Editing a minibinder against an Rrf2 family regulator

The target is an Rrf2 family transcriptional regulator from Candidatus Komeilibacteria.

Target sequence: MFAISTKLDYGLIVLRELALSYRKGPRPLRSIARKHGLPFAYVGQIVVPLRAAGFLRSQEGAHGGYELARSPKHITLKEVSEALAPHVKLNRCLLEDKEVCRRKNRCSMSPWWMHFNQRFQKMLSDITLADLL

Starting binder, the first template: MTIEELDDAFERLAIGYVDGKLSAEQVLERIRRIMREEADSPEEVRAFVAKDYAEFQEFLRLQAEAEANN

The two are predicted to dock like this:
């Protein structure tokens, strides 16, 4: 199974929940998982890199949980994608490691994929969590 | 402990792990301690704690797999 699509999918669900509750109090991770029928283990996998990247702030104690550390208007899908799937490209020709794509130096389609990727990354930069509400 | 109190306790352990304040070993030991303390509790409570332990073990297994594949 391609891990990037699952992690990004669950990540956007979690982030959207936190964006909807932004400035309304923290959300327990277990509560988010139950609401969406998500395996708690996968919600944990999502929150670890998001916490490390500075998207989340914790609140401890009774009824604790997580909330966004900054406004959903200021969090782009590019930032989210980089936090959750930093090694994934649209095509393996876009990877710097020559061993992933043996055709990279001889592939006539490589410049096209580079150009398409640049447009894709710009699109991700222009979309925020607020746009997904 | 009530199920509500146990749910809060497990959420605190998850937050501690995610925030880097608790290691995987520390979380598992604290859950095992809760399991021992609730050993004479009703089956509903014991099942709740056992489920949480299993879910955290699965989370840690997935973390180890992710690290090994990097």
């Amino acid at each position: 199974m391609f891990a990037i699509s699952t992690k990004l999918d669950y990540g956007l669900i979690v982030l959207r929940e936190l964006a909807l509750s932004y400035r309304k109090g923290p959300r327990p991770l277990r509560s988010i998982a139950r609401k969406h029928g998500l395996p708690f283990a996968y919600v944990g996998q999502i929150v670890v890199p998001l916490r490390a990247a500075g998207f989340l702030r914790s609140q401890e104690g009774a009824h604790g949980g997580y909330e966004l550390a900054r406004s959903p208007k200021h969090i782009t899908l590019k930032e989210v994608s980089e936090a959750l799937a930093p090694h994934v490209k649209l095509n393996r020709c876009l990877l710097e490691d020559k061993e992933v794509c043996r055709r990279k130096n001889r592939c006539s389609m490589s410049p096209w994929w580079m150009h398409f990727n640049q447009r894709f990354q710009k699109m991700l930069s222009d979309i925020t969590l607020a746009d997904l509400l | 402990m009530t199920i509500e109190e146990l749910d809060d306790a497990f959420e605190r352990l998850a937050i501690g792990y995610v925030d880097g304040k608790l290691s995987a070993e520390q979380v598992l030991e604290r859950i095992r301690r809760i399991m021992r303390e609730e050993a004479d509790s009703p089956e509903e409570v014991r099942a709740f704690v056992a489920k949480d332990y299993a879910e955290f073990q699965e989370f840690l297994r997935l973390q180890a797999e992710a690290e090994a594949n990097n």

Every structure and binding outcome here is a computed prediction, with no experimental measurement behind it.

Step 1. True or false: changing binder aspartate 8 to leucine and phenylalanine 10 to leucine would outperform the template.

Result: False, predicted binding is far worse. In the template's first helix, Asp8 grazes target His63 and Phe10 rests against target Arg30. The variant has no reliable bound structure. Losing the aromatic ring may matter, but the edits cannot be separated.

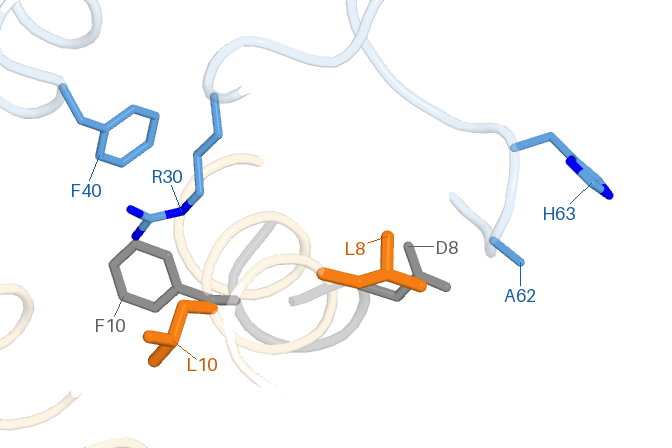
Aspartate 8 to leucine and phenylalanine 10 to leucine, with old side chains gray, new ones orange, and target Arg30, Phe40, Ala62 and His63 blue. Each close-up shows one of several predicted models, with close polar atoms joined by dashes; the description keeps to bonds found in a majority of the models.

Step 2. Is binding lost with valine 18 to proline?

Result: Yes, predicted binding declines sharply. Binder Val18 sits against target Val47, Val48, Arg51 and Tyr66. Proline lacks a backbone NH and probably distorts the first helix, which could explain why the variant cannot be placed confidently.

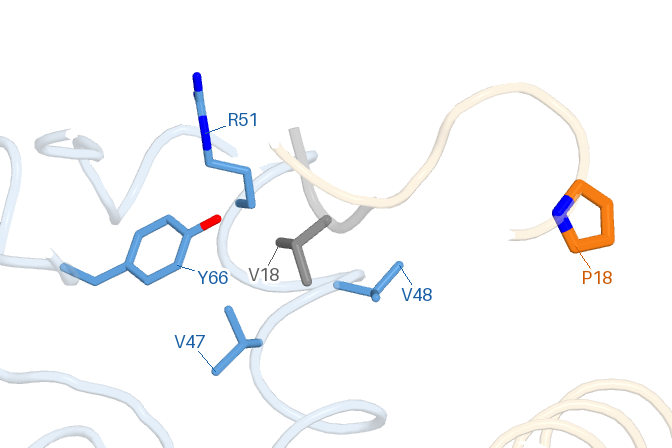
Valine 18 to proline, overlaid on the template complex, with target Val47, Val48, Arg51 and Tyr66.

Step 3. Is glutamate 11 to histidine a favourable edit?

Result: No, it is predicted to be very unfavourable. Binder Glu11 lies against target Pro28, Leu29 and Arg30 and hydrogen-bonds to the Leu29 and Arg30 backbone. A carboxylate suits exposed backbone NH groups, and histidine probably cannot substitute. No dependable complex emerges.

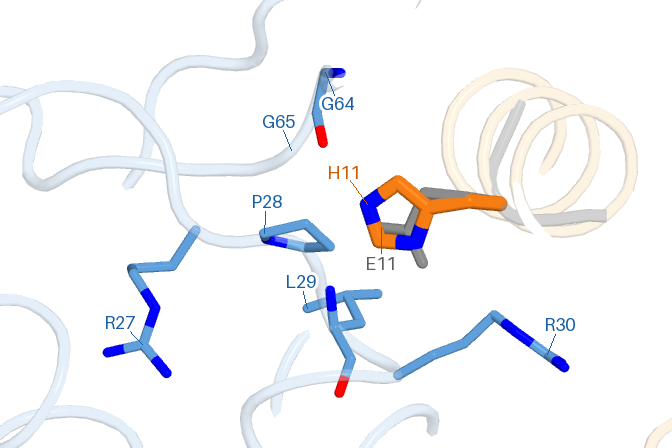
Glutamate 11 to histidine, overlaid on the template complex, with target Pro28, Leu29 and Arg30.

Step 4. What does aspartate 52 to serine do to affinity?

Result: It raises predicted affinity greatly, and this variant becomes the template. In the binder's third helix, Asp52's salt bridge to target Arg30 becomes a hydrogen bond from Ser52. Binder Glu55 now bridges to that arginine, while Glu11 stops packing against it, and binder Phe59 gains contact with target Phe40. A small, neutral residue may allow a better arrangement around the arginine.

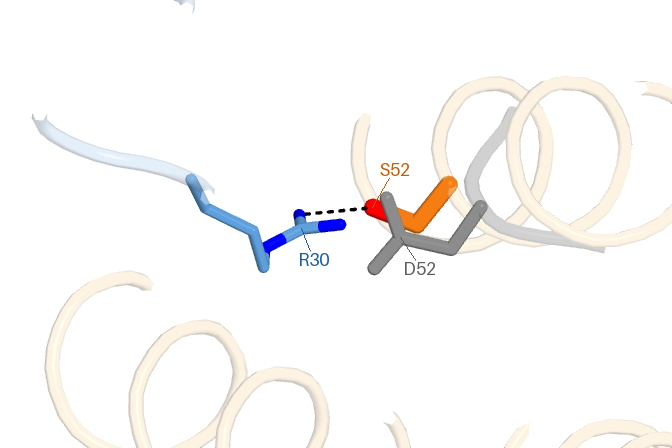
Aspartate 52 to serine, with target Arg30.

Step 5. Would glutamate 4 to aspartate, phenylalanine 10 to asparagine and alanine 66 to serine disrupt binding?

Result: Yes, modelled binding is badly disrupted, leaving the binder's placement uncertain. In the template, Glu4 and Ala66 only brush target His63 and Gln45, respectively. Asparagine may poorly replace Phe10's broad surface against target Arg30, though any of the edits could be responsible.

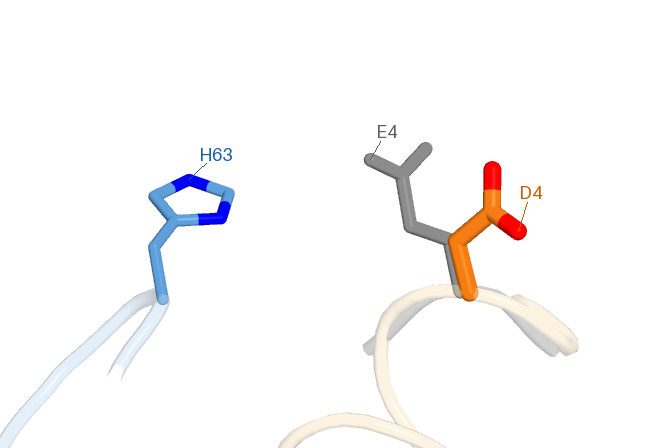
Glutamate 4 to aspartate, overlaid on the template complex, with target His63.

Step 6. True or false: glutamate 4 to isoleucine with aspartate 8 to glutamine would outperform the template.

Result: False, it is predicted to fall far short. Binder Asp8 hydrogen-bonds to the target His63 backbone in this template, whereas Gln8 only skims target Ala62 and His63, and Ile4 makes no lasting contact. Packing also disappears between binder Arg12 and target Gly61, and between binder Glu55 and target Phe40.

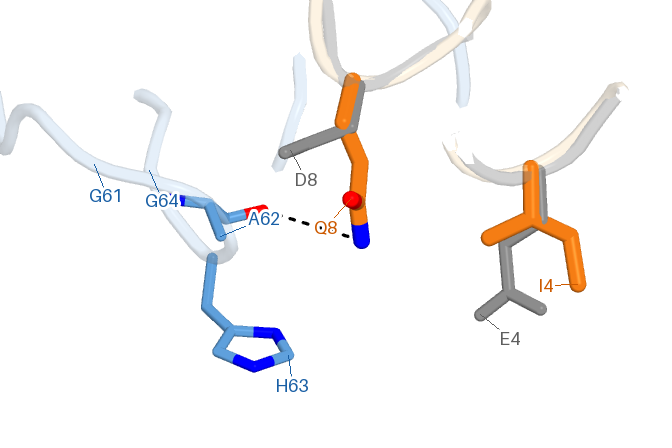
Aspartate 8 to glutamine and glutamate 4 to isoleucine, with target Gly61 through Gly64.

Step 7. Is binding lost with glutamate 4 to threonine?

Result: Yes, predicted binding drops steeply, with no trustworthy complex. Binder Glu4's faint contact with target His63 does not explain so large an effect. Still, this lone edit suggests that position 4 may have contributed in steps 5 and 6.

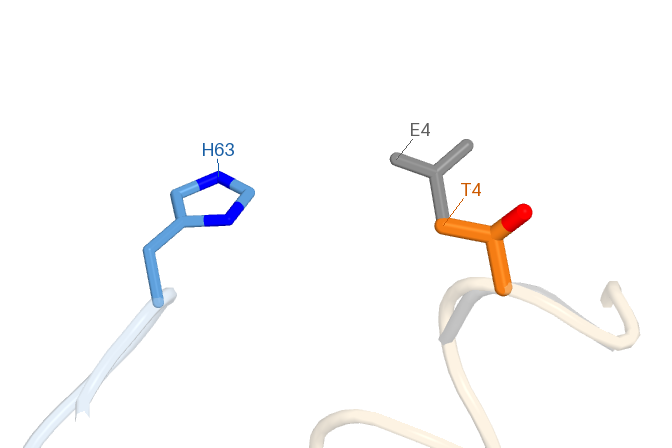
Glutamate 4 to threonine, overlaid on the template complex, with target His63.

Step 8. Could you say whether glutamine 63 to proline favours binding?

Result: No, it is predicted to be unfavourable. Binder Gln63 hydrogen-bonds to the target Gly44 backbone and leans on target Val48. Pro63 keeps neither contact, and binder Glu58 loses its packing against target Ala41, perhaps because proline disturbs the third helix.

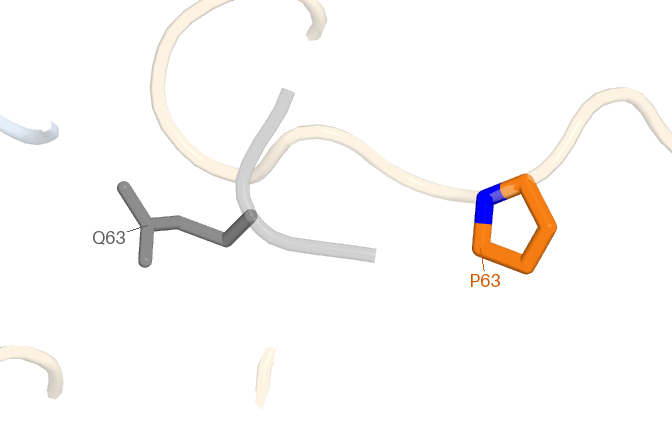
Glutamine 63 to proline, with the old binder overlaid on the new complex.

Step 9. What does glutamate 11 to alanine do to affinity?

Result: It lowers predicted affinity greatly, and no reliable placement is found. Alanine's methyl group cannot reproduce the hydrogen bonds to the backbone of target Leu29 and Arg30. With both histidine and alanine faring badly, glutamate's chemistry seems to matter beyond its size.

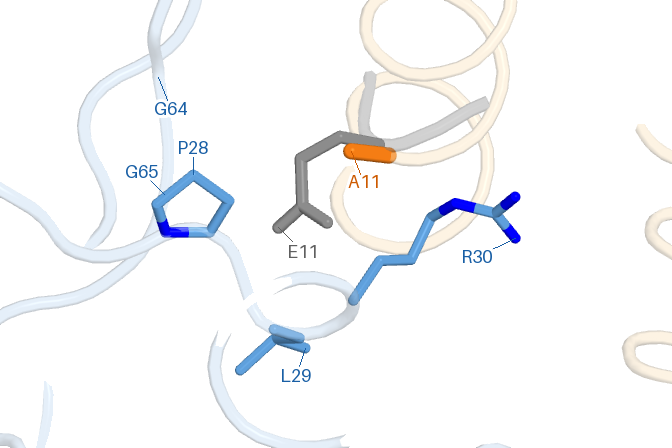
Glutamate 11 to alanine, overlaid on the template complex, with target Pro28, Leu29 and Arg30.

Step 10. Would lysine 21 to methionine, glutamate 55 to lysine and glutamate 58 to glutamine disrupt binding?

Result: Yes, predicted binding is severely disrupted, with no convincing complex. In the template, Lys21 forms a salt bridge with target Glu60, Glu55 pairs with target Arg30, and Glu58 rests on target Ala41. Removing those charge pairs and putting lysine near arginine are plausible causes, though neither is tested alone.

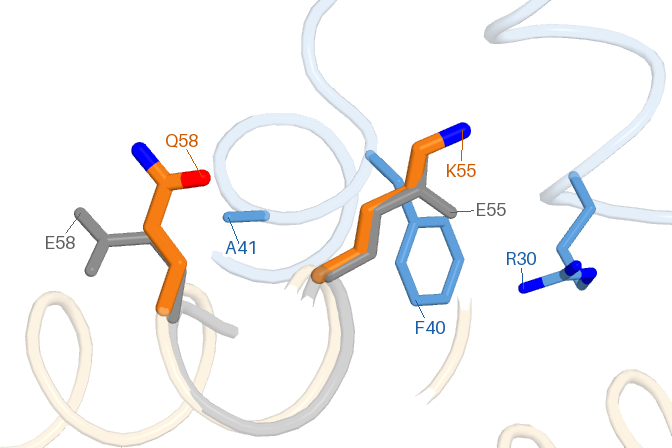
Glutamate 55 to lysine and glutamate 58 to glutamine, overlaid on the template complex, with target Arg30, Phe40 and Ala41.

Step 11. True or false: alanine 14 to phenylalanine with glycine 16 to arginine would outperform the template.

Result: True, it is predicted to bind better and becomes the template. Binder Ala14 hardly reaches target Phe40, but Phe14 nestles among target Leu29, Phe40, Gly44, Val47 and Tyr66, a largely nonpolar patch suited to a ring. Binder Arg16 adds a salt bridge to target Glu60 where glycine had no steady contact. Together they apparently outweigh binder Val18's lost packing against target Val48 and Tyr66.

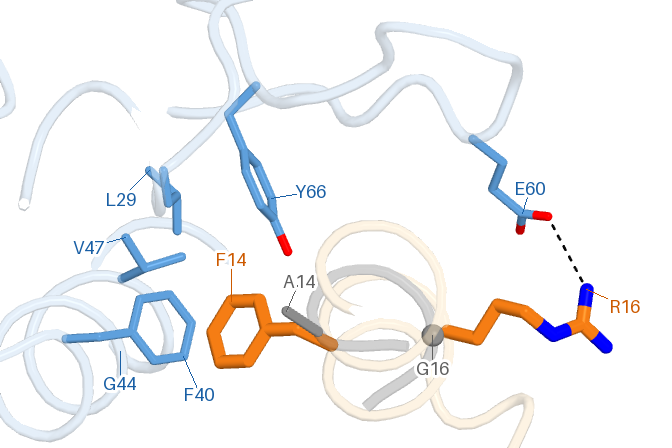
Alanine 14 to phenylalanine and glycine 16 to arginine, with target Leu29, Phe40, Val47, Glu60 and Tyr66.

Step 12. Is binding lost with methionine 35 to glutamate?

Result: No, predicted binding is about the same, and the template stays. Neither side chain, in the binder's second helix, holds a target contact. Binder Phe14 loses its packing against target Val47 at no evident cost.

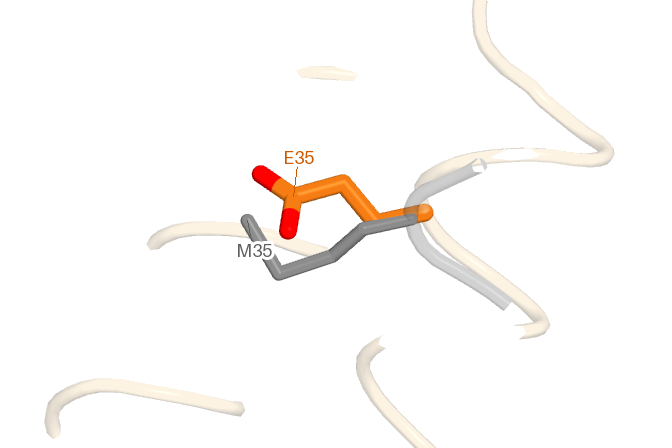
Methionine 35 to glutamate in the binder.

Step 13. Are glutamate 4 to valine, glutamate 55 to lysine and leucine 62 to methionine favourable together?

Result: No, they are predicted to be strongly unfavourable, and the bound arrangement is uncertain. Binder Leu62 fits against target Ala41, Tyr42 and Gln45. Methionine cannot be judged separately, since the variant also loses the sensitive Glu4 and reverses the charge facing target Arg30.

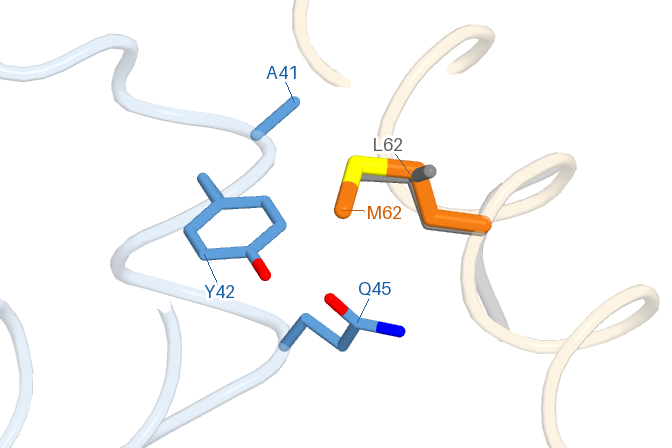
Leucine 62 to methionine, overlaid on the template complex, with target Ala41, Tyr42 and Gln45.

Step 14. What do aspartate 19 to asparagine and serine 52 to tyrosine do to affinity?

Result: They lower computed affinity greatly. Binder Asn19 hydrogen-bonds to target Arg51, Ser58 and Glu60 but lacks aspartate's salt bridge to Arg51. Binder Tyr52 trades serine's hydrogen bond for packing against target Arg30 and Phe40, while binder Phe10 and Glu11 stop packing against that arginine. Lost charge, added bulk or both may be responsible.

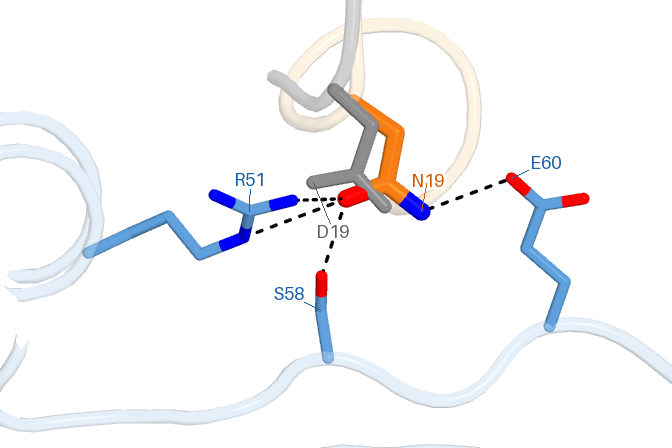
Aspartate 19 to asparagine, with target Arg51, Ser58 and Glu60.

Step 15. Would methionine 35 to glutamate, tyrosine 53 to glutamate and phenylalanine 56 to methionine disrupt binding?

Result: No, they enhance predicted binding, and all three enter the template. None of these binder positions steadily touches the target before or after, so contacts do not explain the gain. Glu35 alone is neutral in step 12, which points to the third-helix edits or to the combination.

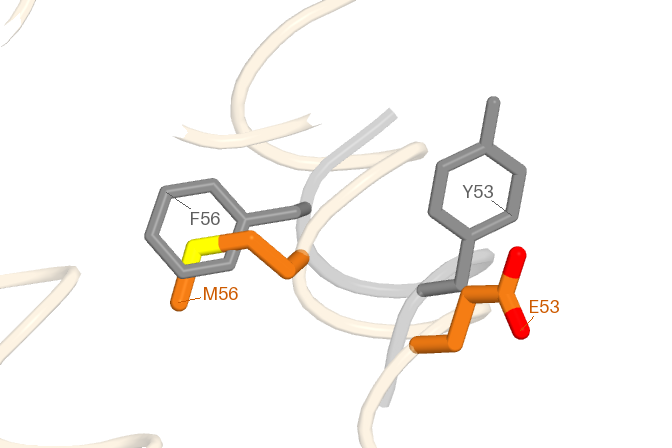
Phenylalanine 56 to methionine and tyrosine 53 to glutamate in the binder.

Step 16. True or false: glutamate 11 to aspartate, lysine 21 to aspartate and glutamine 63 to lysine would outperform the template.

Result: False, predicted binding is worse. The binder's shorter Asp11 still reaches target Arg30 and its backbone but loses Pro28 and Leu29. Binder Asp21 replaces a salt bridge with a like charge near target Glu60. Either could outweigh binder Lys63's closer packing against target Val48.

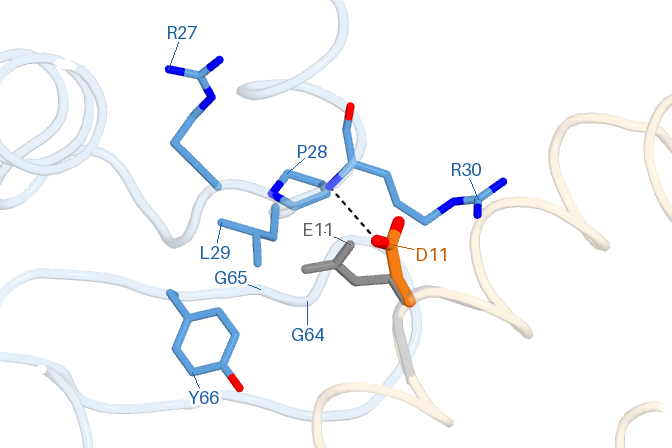
Glutamate 11 to aspartate, with target Pro28, Leu29, Arg30 and Tyr66.

The best design by prediction comes from step 15 and is expected to bind far better than the start. It carries forward Phe14, Arg16, Glu35, Ser52, Glu53 and Met56.

Final sequence: MTIEELDDAFERLFIRYVDGKLSAEQVLERIRRIEREEADSPEEVRAFVAKSEAEMQEFLRLQAEAEANN

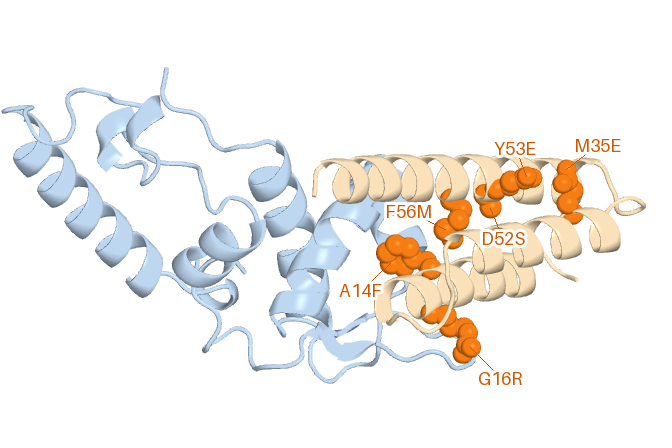
The final complex, with the target pale blue, the binder pale orange and side chains that differ from the start as orange spheres.

On the binder's first helix, the predictions favour Glu11 reaching the backbone of target Leu29 and Arg30. They also favour an aromatic ring at 14, filling the patch around target Phe40 and Tyr66, paired with Arg16 facing target Glu60. On the third helix, the binder's nonpolar Phe59 and Leu62 cover the surface around target Ala41 and Gln45, though neither is tested alone.

Around target Arg30, the favoured binder has a small polar Ser52, acidic Asp7 and Glu55, and aromatic Phe10. It also keeps Asp19 opposite target Arg51 and Lys21 opposite target Glu60. Binder Glu4 and the combination of Glu35, Glu53 and Met56 are favoured for reasons the contacts leave open. The predictions argue against proline in the contacting helices and against replacing Glu11 or Glu4. Less directly, from combined edits, they discourage bulk at 52 and charge reversals at 21 or 55.